# Mutating a helical minibinder against a nuclear transport factor 2 family protein

The target is a nuclear transport factor 2 family protein from Lentzea, or possibly one domain of it, and the binder has 82 residues.

Target sequence: MSDIEAIRALTHRYALLLDTATSDGIEQVFSSDAVFDASAIDLPVLTGREAIRGFWHAVFDLTTHTAHTATNHIIDTEAGTGTHYLRAEMLYKDGSTTLITVLNTDTYQCTDDGWRITHRLVKPLLPLVRG

Starting design: MEKFEGFSEEEVKLIKMYVYYAIKIARFAIGKERAEKFLNVEAATAVVSDILQKYEGFPEDEALKEALREAVKSAKEEYKKQ

The two are predicted to dock like this:
């Protein structure tokens, strides 16, 4: 598997874990000290993989269905950076919905056990849509 | 704050962080104005208690429920400052 294919797979595995409501395998996606910065969409800055896992579990407990779609990847394997679009559709237990379309700006690191996300910055591309 | 005496300092941090995440997600989902109208300490405590049962190391007892009530109050006060 090429480095570009491996990095793209990280972004797809992120979405699959969330959409199947499990953090089993999060160690294959994020480095232990990874930072997830969603402050631009009024969500927390999560420092460390365990903070990310905790936030994921709060999402799992408040939603019934989610779908995250990652597209439009641009990856620079030498710099260990990339961008992609993420569309996230969420159905919450109270019946409300959100739709976001964001640009993720990622930093990646290659370890002996494969590539990991070390930093993700989330910026909105479209205003948040609520239902 | 003696209401947290049954819990380690780390357990208290986890409870407060989880409540904070839940409030931020709710605000994201239904908007700031609607979230302020629907924040209810007792209801939020019940939801957060159910969530925290999934984390090993959080005993199910009255001390946990009281700690959660205080964490929700603290989070709600912090939310109102924004």
């Amino acid at each position: 598997m090429s480095d570009i294919e491996a990095i793209r797979a990280l972004t797809h595995r992120y979405a699959l874990l969330l959409d199947t409501a499990t953090s089993d395998g999060i160690e294959q996606v994020f480095s232990s000290d990874a930072v997830f910065d969603a402050s631009a969409i009024d969500l927390p800055v999560l420092t460390g993989r365990e903070a990310i896992r905790g936030f994921w579990h709060a999402v799992f407990d408040l939603t019934t269905h989610t779908a995250h779609t990652a597209t439009n990847h641009i990856i620079d394997t030498e710099a260990g950076t990339g961008t992609h679009y993420l569309r996230a559709e969420m159905l919450y237990k109270d019946g409300s919905t959100t739709l976001i379309t964001v640009l993720n700006t990622d930093t990646y690191q290659c370890t002996d056990d494969g590539w990991r996300i070390t930093h993700r910055l989330v910026k909105p591309l479209l205003p948040l849509v609520r239902g | 704050m003696e209401k947290f005496e049954g819990f380690s300092e780390e357990e208290v941090k986890l409870i407060k962080m989880y409540v904070y995440y839940a409030i931020k997600i709710a605000r994201f989902a239904i908007g700031k104005e609607r979230a302020e109208k629907f924040l209810n300490v007792e209801a939020a405590t019940a939801v957060v208690s159910d969530i925290l049962q999934k984390y090993e190391g959080f005993p199910e007892d009255e001390a946990l429920k009281e700690a959660l009530r205080e964490a929700v109050k603290s989070a709600k006060e912090e939310y109102k400052k924004q």

The starting design binds mainly through helix 1. Its Y18, Y21 and I25 lie along the target helix that bears G54 to L62, while its Y20, K24 and R27 face the target loop containing D42 and P44. Binder F28 and A29 reach toward the target's strands, and I51, on binder helix 3, meets target D61.

All structures and changes in binding described here come from computation, not from measurement. Each trial is compared with the working design, the best so far, and a mutation is carried forward only where stated.

## Trial 1: G31I

Binder G31, in the loop after helix 1, grazes target R130. Isoleucine here is predicted to impair binding. The variant has no reliable pose, perhaps because the loop needs a backbone conformation that glycine adopts easily.

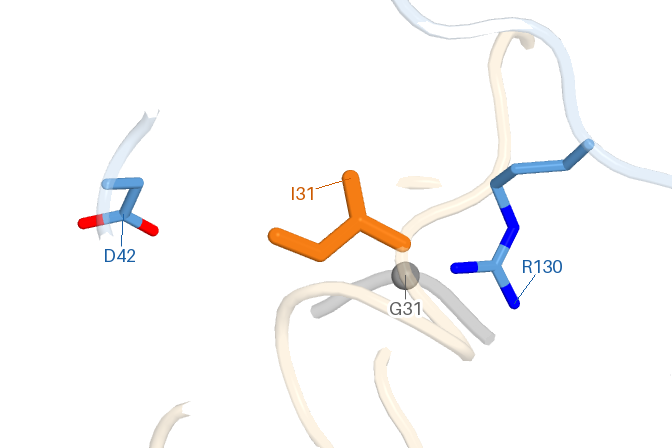
G31I near target D42 and R130, with the old side chain in gray, the new one in orange and target residues in blue. In every panel, a dashed line is a polar contact in that particular model; the description keeps to bonds found in a majority of the models.

## Trial 2: A29M

Binder A29, late in helix 1, rests against target Y92. Lengthening it to methionine is computed to be unfavorable. The binder can no longer be placed with confidence, so any crowding by the longer chain is conjecture.

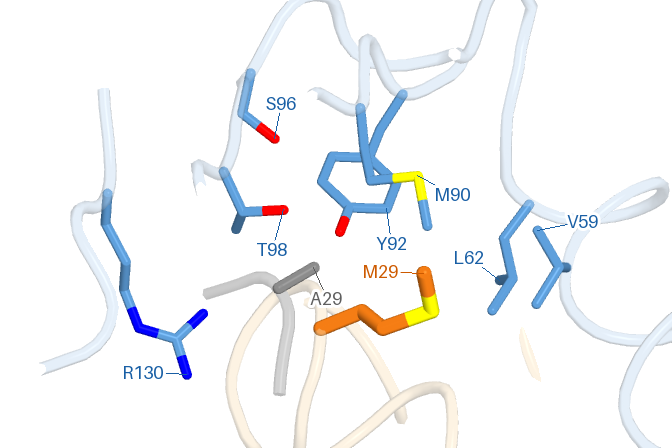
A29M with target V59, L62, Y92 and nearby residues.

## Trial 3: K24M

Binder K24, on helix 1, forms a salt bridge with target D42 and lies against P44. Methionine is predicted to be beneficial and enters the working design. It gives up the salt bridge but touches both target L43 and P44. Nonpolar contact with this loop is probably worth more than the ion pair, for which water competes.

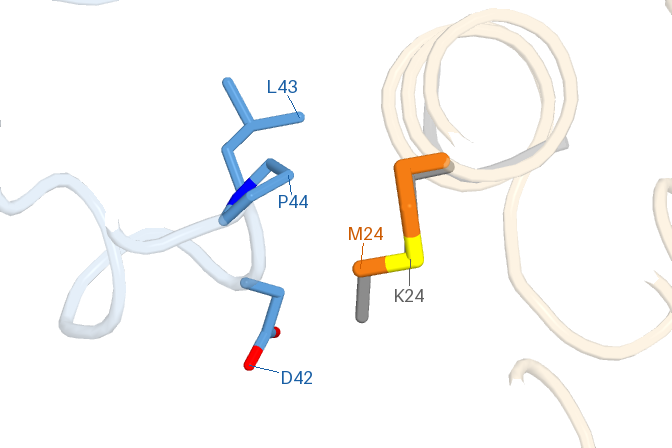
K24M beside target D42, L43 and P44.

## Trial 4: F28E

Binder F28 nestles among target I41, L43, T98, I100 and L128, and its backbone hydrogen-bonds to R130. Glutamate is computed to be strongly unfavorable. No dependable pose remains, plausibly because a carboxylate is costly to bury in a largely nonpolar pocket.

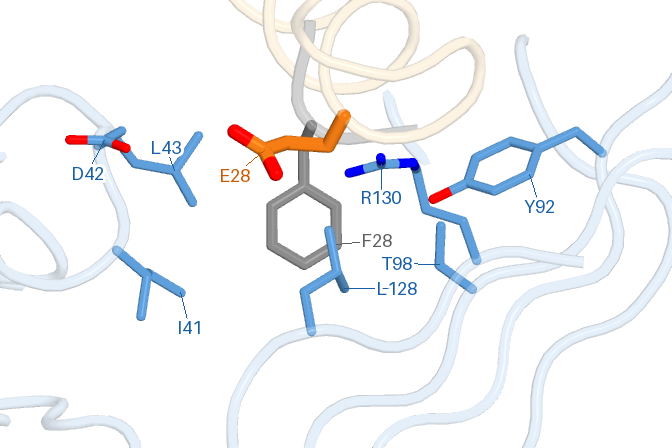
F28E among target I41, L43, T98, L128 and their neighbors.

## Trial 5: I30V

Binder I30, at the end of helix 1, only brushes target D94, S96 and R130. Valine is predicted to be neutral. The same light contacts persist, and binder Y18 gains a hydrogen bond to target D61. The missing carbon apparently contributes little.

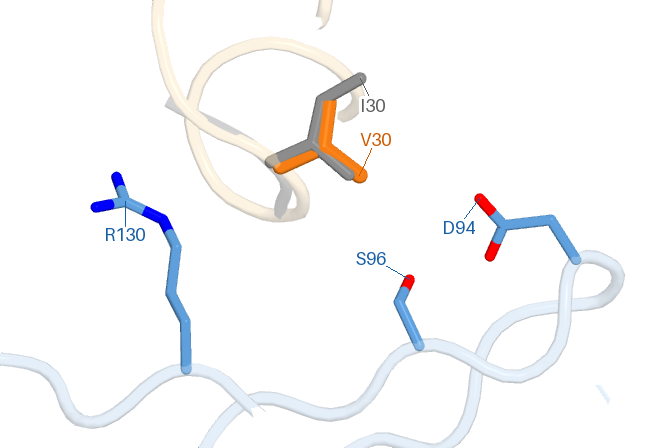
I30V near target D94, S96 and R130.

## Trial 6: Y21A

Binder Y21 spans target P44, L46, G54 and F55. Its truncation to alanine is inferior by the score, and the pose becomes uncertain. A methyl group presumably cannot cover this surface, where the target's glycine leaves room for a broad ring.

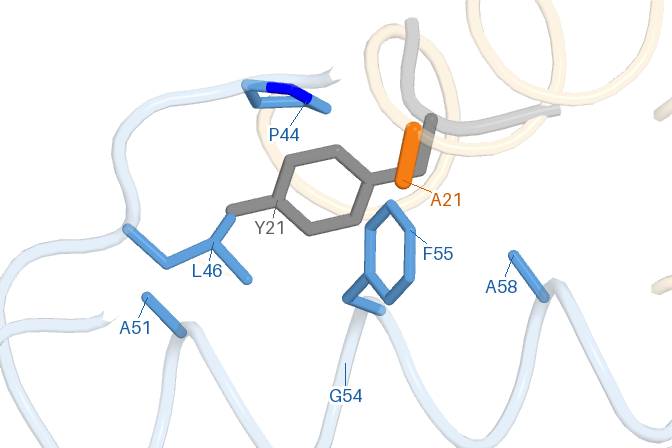
Y21A facing target P44, L46, G54, F55 and nearby residues.

## Trial 7: A29M

Methionine returns at binder position 29, now alongside M24. The alanine contacts target Y92, and its backbone hydrogen-bonds to R130. This time predicted binding is essentially unchanged. Methionine preserves both interactions, and binder I51 gains contact with target D61. The longer chain can fit in this background but finds no new partner.

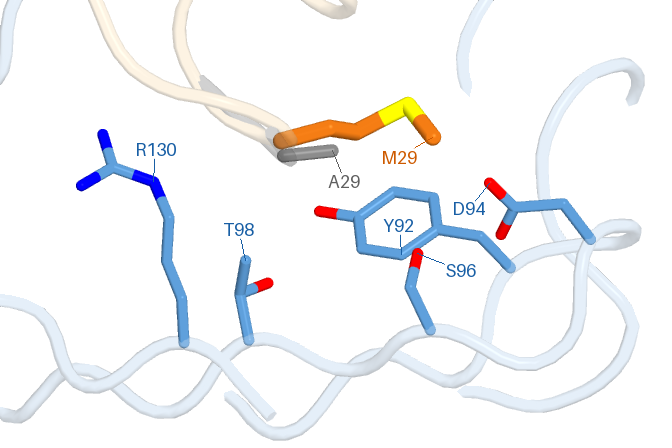
A29M with target Y92, D94, S96, T98 and R130.

## Trial 8: G31E

Glutamate replaces binder G31, the loop residue at the fringe of target R130. The mutation is predicted to be highly deleterious, and no trustworthy pose emerges despite the chance to pair opposite charges. With two dissimilar side chains faring poorly, the loop probably depends on glycine's flexibility or small size.

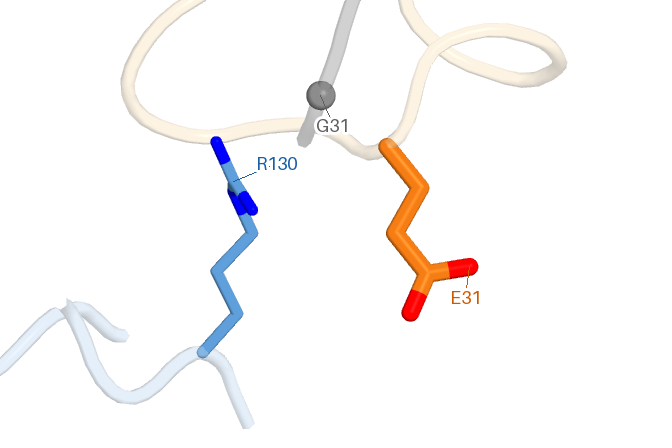
G31E beside target R130.

## Trial 9: A29D

Binder A29, with its methyl group against target Y92 and its backbone bonded to R130, becomes aspartate. Binding is predicted to be severely impaired, and the binder's placement is unresolved. Aspartate may be hard to desolvate here, and it also supports a helix less well than alanine.

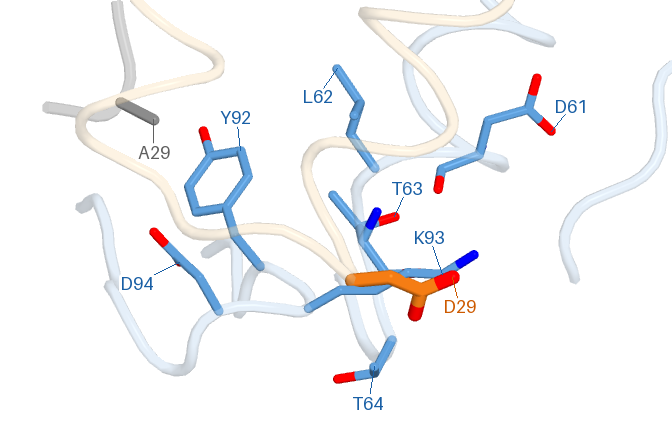
A29D laid onto the earlier design's pose, near target D61, L62, Y92 and D94.

## Trial 10: A29Y

Tyrosine replaces the same binder alanine, next to target Y92 and R130. This is computed to be very unfavorable and yields no credible pose. A rigid ring may be too bulky for a space that flexible methionine only sometimes fits.

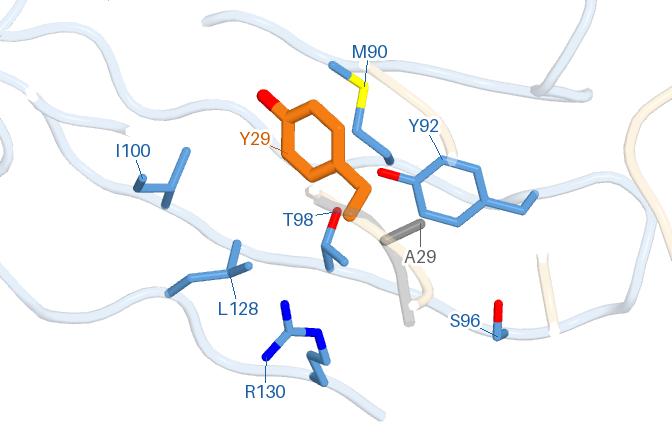
A29Y among target M90, Y92, T98, R130 and their neighbors.

## Trial 11: F28L

Binder F28, in the pocket lined by target I41, L43, T98, I100 and L128, becomes leucine. The change is predicted to be deleterious, though less so than glutamate. The pose is again in doubt, which suggests that the pocket needs the ring's size and shape as well as its hydrophobicity.

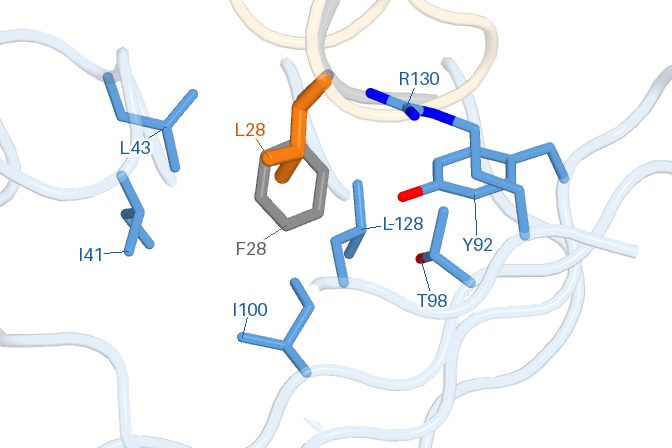
F28L among target I41, L43, T98, I100, L128 and nearby residues.

## Trial 12: K76Y

Binder K76, on helix 4, has no lasting contact with the target. Tyrosine is predicted to improve binding greatly and joins M24 in the working design.

The new ring also stays clear of the target. Elsewhere, binder Y18 gains a hydrogen bond to target H57, binder Y21 gains one to the backbone of target A51, and binder V47 meets target L62. Binder M24 loses contact with target L43. The effect seems indirect, perhaps arising from how the binder's helices settle together.

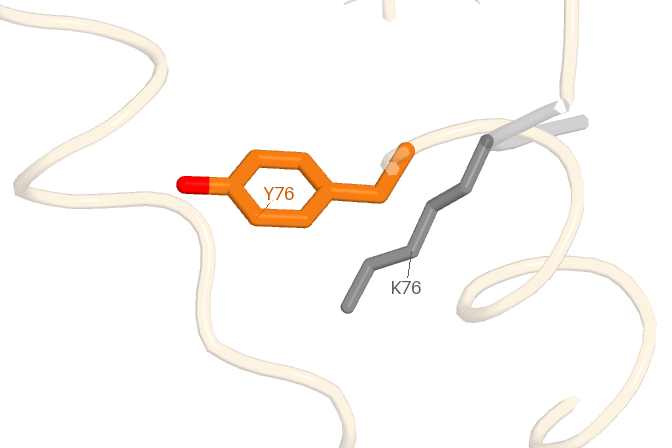
K76Y, with no target residue close enough to be drawn.

## Trial 13: A29M

With M24 and Y76 in place, methionine again replaces binder A29, which touches target Y92. The variant is far inferior by the score.

Methionine reaches target V59, L62 and Y92, and its backbone bonds to R130, but the pose shifts. Binder Y18 loses its contacts with target H57, and binder Y21 loses its bond to target A51. The added bulk seems to be accommodated by displacing the binder, at a cost that depends on the background.

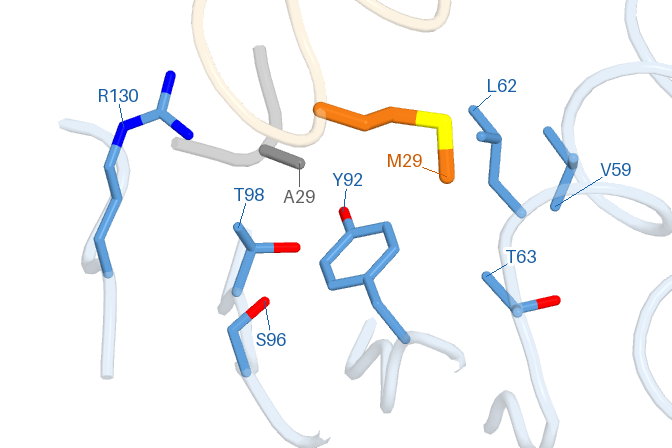
A29M with target V59, L62, Y92, R130 and nearby residues.

## Trial 14: R27G

Binder R27, on helix 1, pairs with target D42 in the starting design but by now has only a backbone hydrogen bond to target R130. Glycine is computed to be neutral. That bond survives, and binder M24 regains target L43. The arginine side chain appears dispensable in this background.

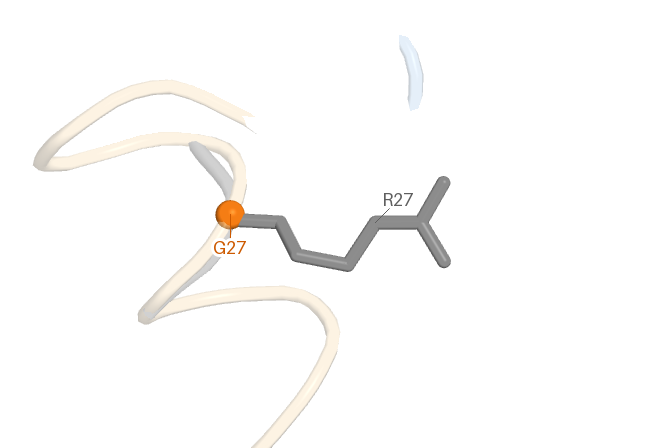
R27G, with no target residue near enough to be shown.

## Trial 15: M17Q

Binder M17, on helix 1, skims target G54. Glutamine is predicted to impair binding sharply. It makes no stable target contact, and binder Y18 leaves target G54 and H57 for A58, while binder M24 gains target L43. Losing so light a contact hardly explains the penalty; methionine may instead support the binder's own packing.

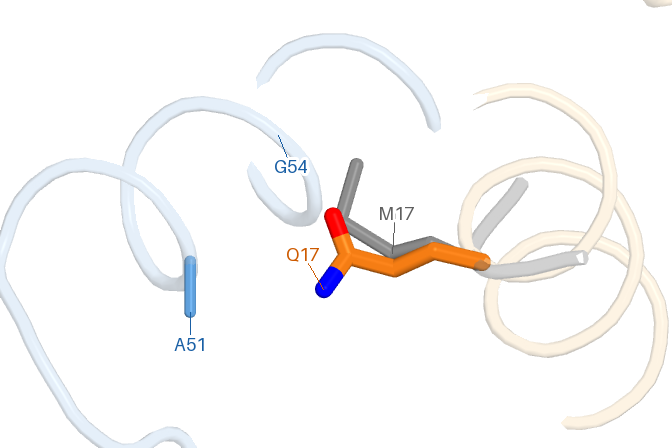
M17Q near target A51 and G54.

## Trial 16: E56S

Binder E56, on helix 3, makes a glancing contact with target H57. Serine is computed to be favorable and is added to the working design.

It has no persistent target contact itself. Binder Y21 gains target A58, binder M24 gains target L43, and binder D50 meets target D61, while binder Y18 loses its contacts with target H57. Removing a negative charge may help against this acidic target, but the contacts do not establish the cause.

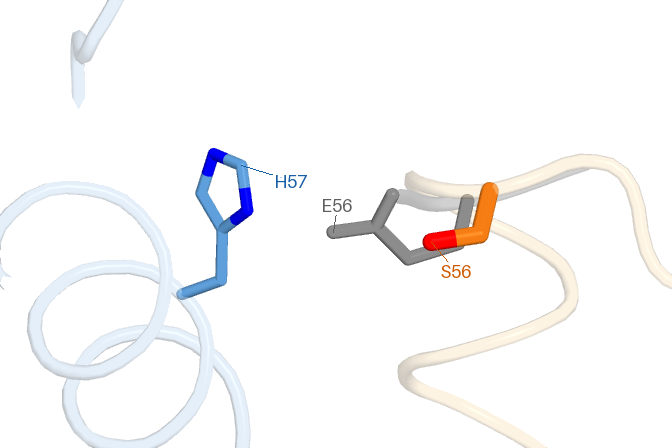
E56S near target H57.

## Trial 17: I51A

Binder I51, on helix 3, sits against target A58 and D61. Alanine is predicted to be strongly deleterious. It retains only a faint contact with D61, and binder Y21 also loses target A58. Isoleucine's bulk probably braces the binder against the target helix.

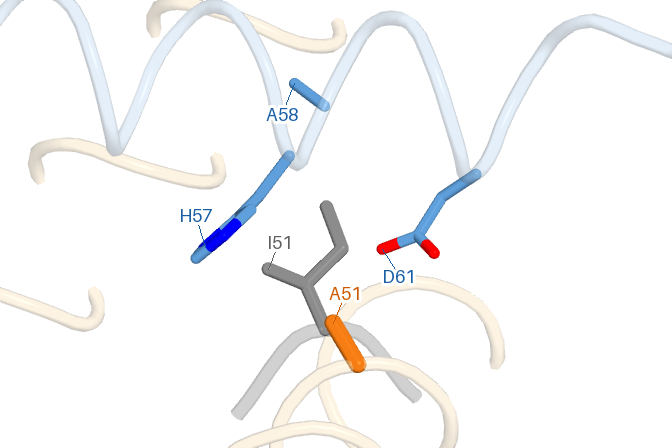
I51A facing target H57, A58 and D61.

## Trial 18: I25L

Binder I25, on helix 1, contacts target F55, A58, V59 and L62. Leucine is about equal by the score and keeps all these partners. Binder Y18 recovers its hydrogen bond to target H57, while binder Y21 loses target A58. This nonpolar patch seems to accept either branching pattern.

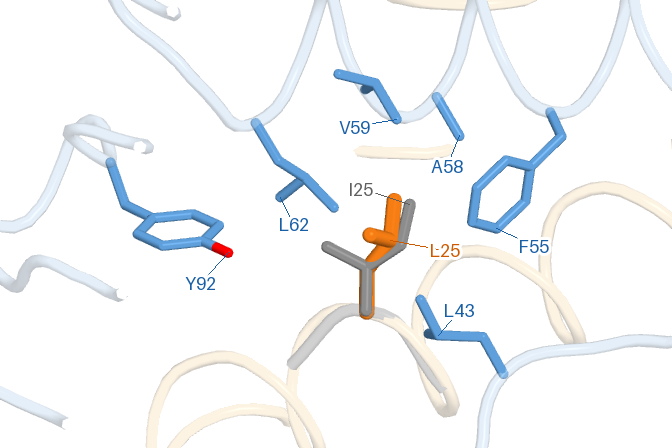
I25L against target F55, A58, V59, L62 and nearby residues.

## The final design

The best design carries K24M, K76Y and E56S. It is predicted to bind far better than the starting design, and its interface is modelled with confidence.

Final sequence: MEKFEGFSEEEVKLIKMYVYYAIMIARFAIGKERAEKFLNVEAATAVVSDILQKYSGFPEDEALKEALREAVKSAYEEYKKQ

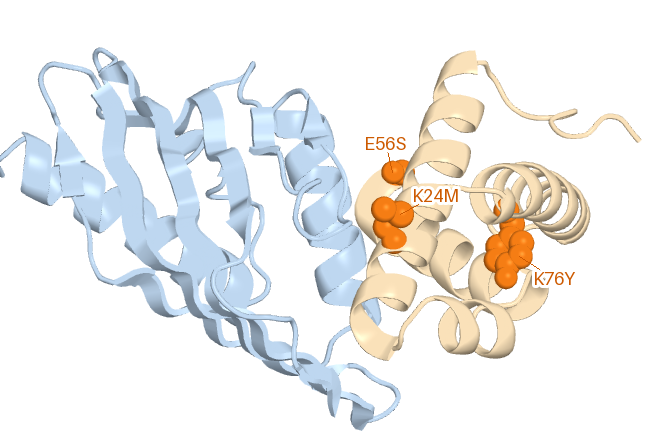
The final complex, with the target in pale blue, the binder in pale orange and side chains that differ from the start as orange spheres.

## What this target wants from a binder

The predictions favor a largely nonpolar face on binder helix 1. Phenylalanine at 28 fills the pocket around target I41, L43 and I100, and tyrosine at 21 covers target P44, L46, G54 and F55. Isoleucine or leucine at 25 suits the target helix, and methionine at 24 does better than lysine against target L43 and P44. On binder helix 3, isoleucine at 51 supplies bulk against target A58 and D61.

At the end of binder helix 1, the predictions favor alanine at 29 and glycine at 31, with more freedom at 27 and 30. They also favor methionine at 17, serine at 56 and tyrosine at 76, although these make little or no target contact. The changes to avoid are acidic residues at binder positions 28, 29 and 31, added bulk at 29 and 31, glutamine at 17, and smaller side chains at 21, 28 and 51.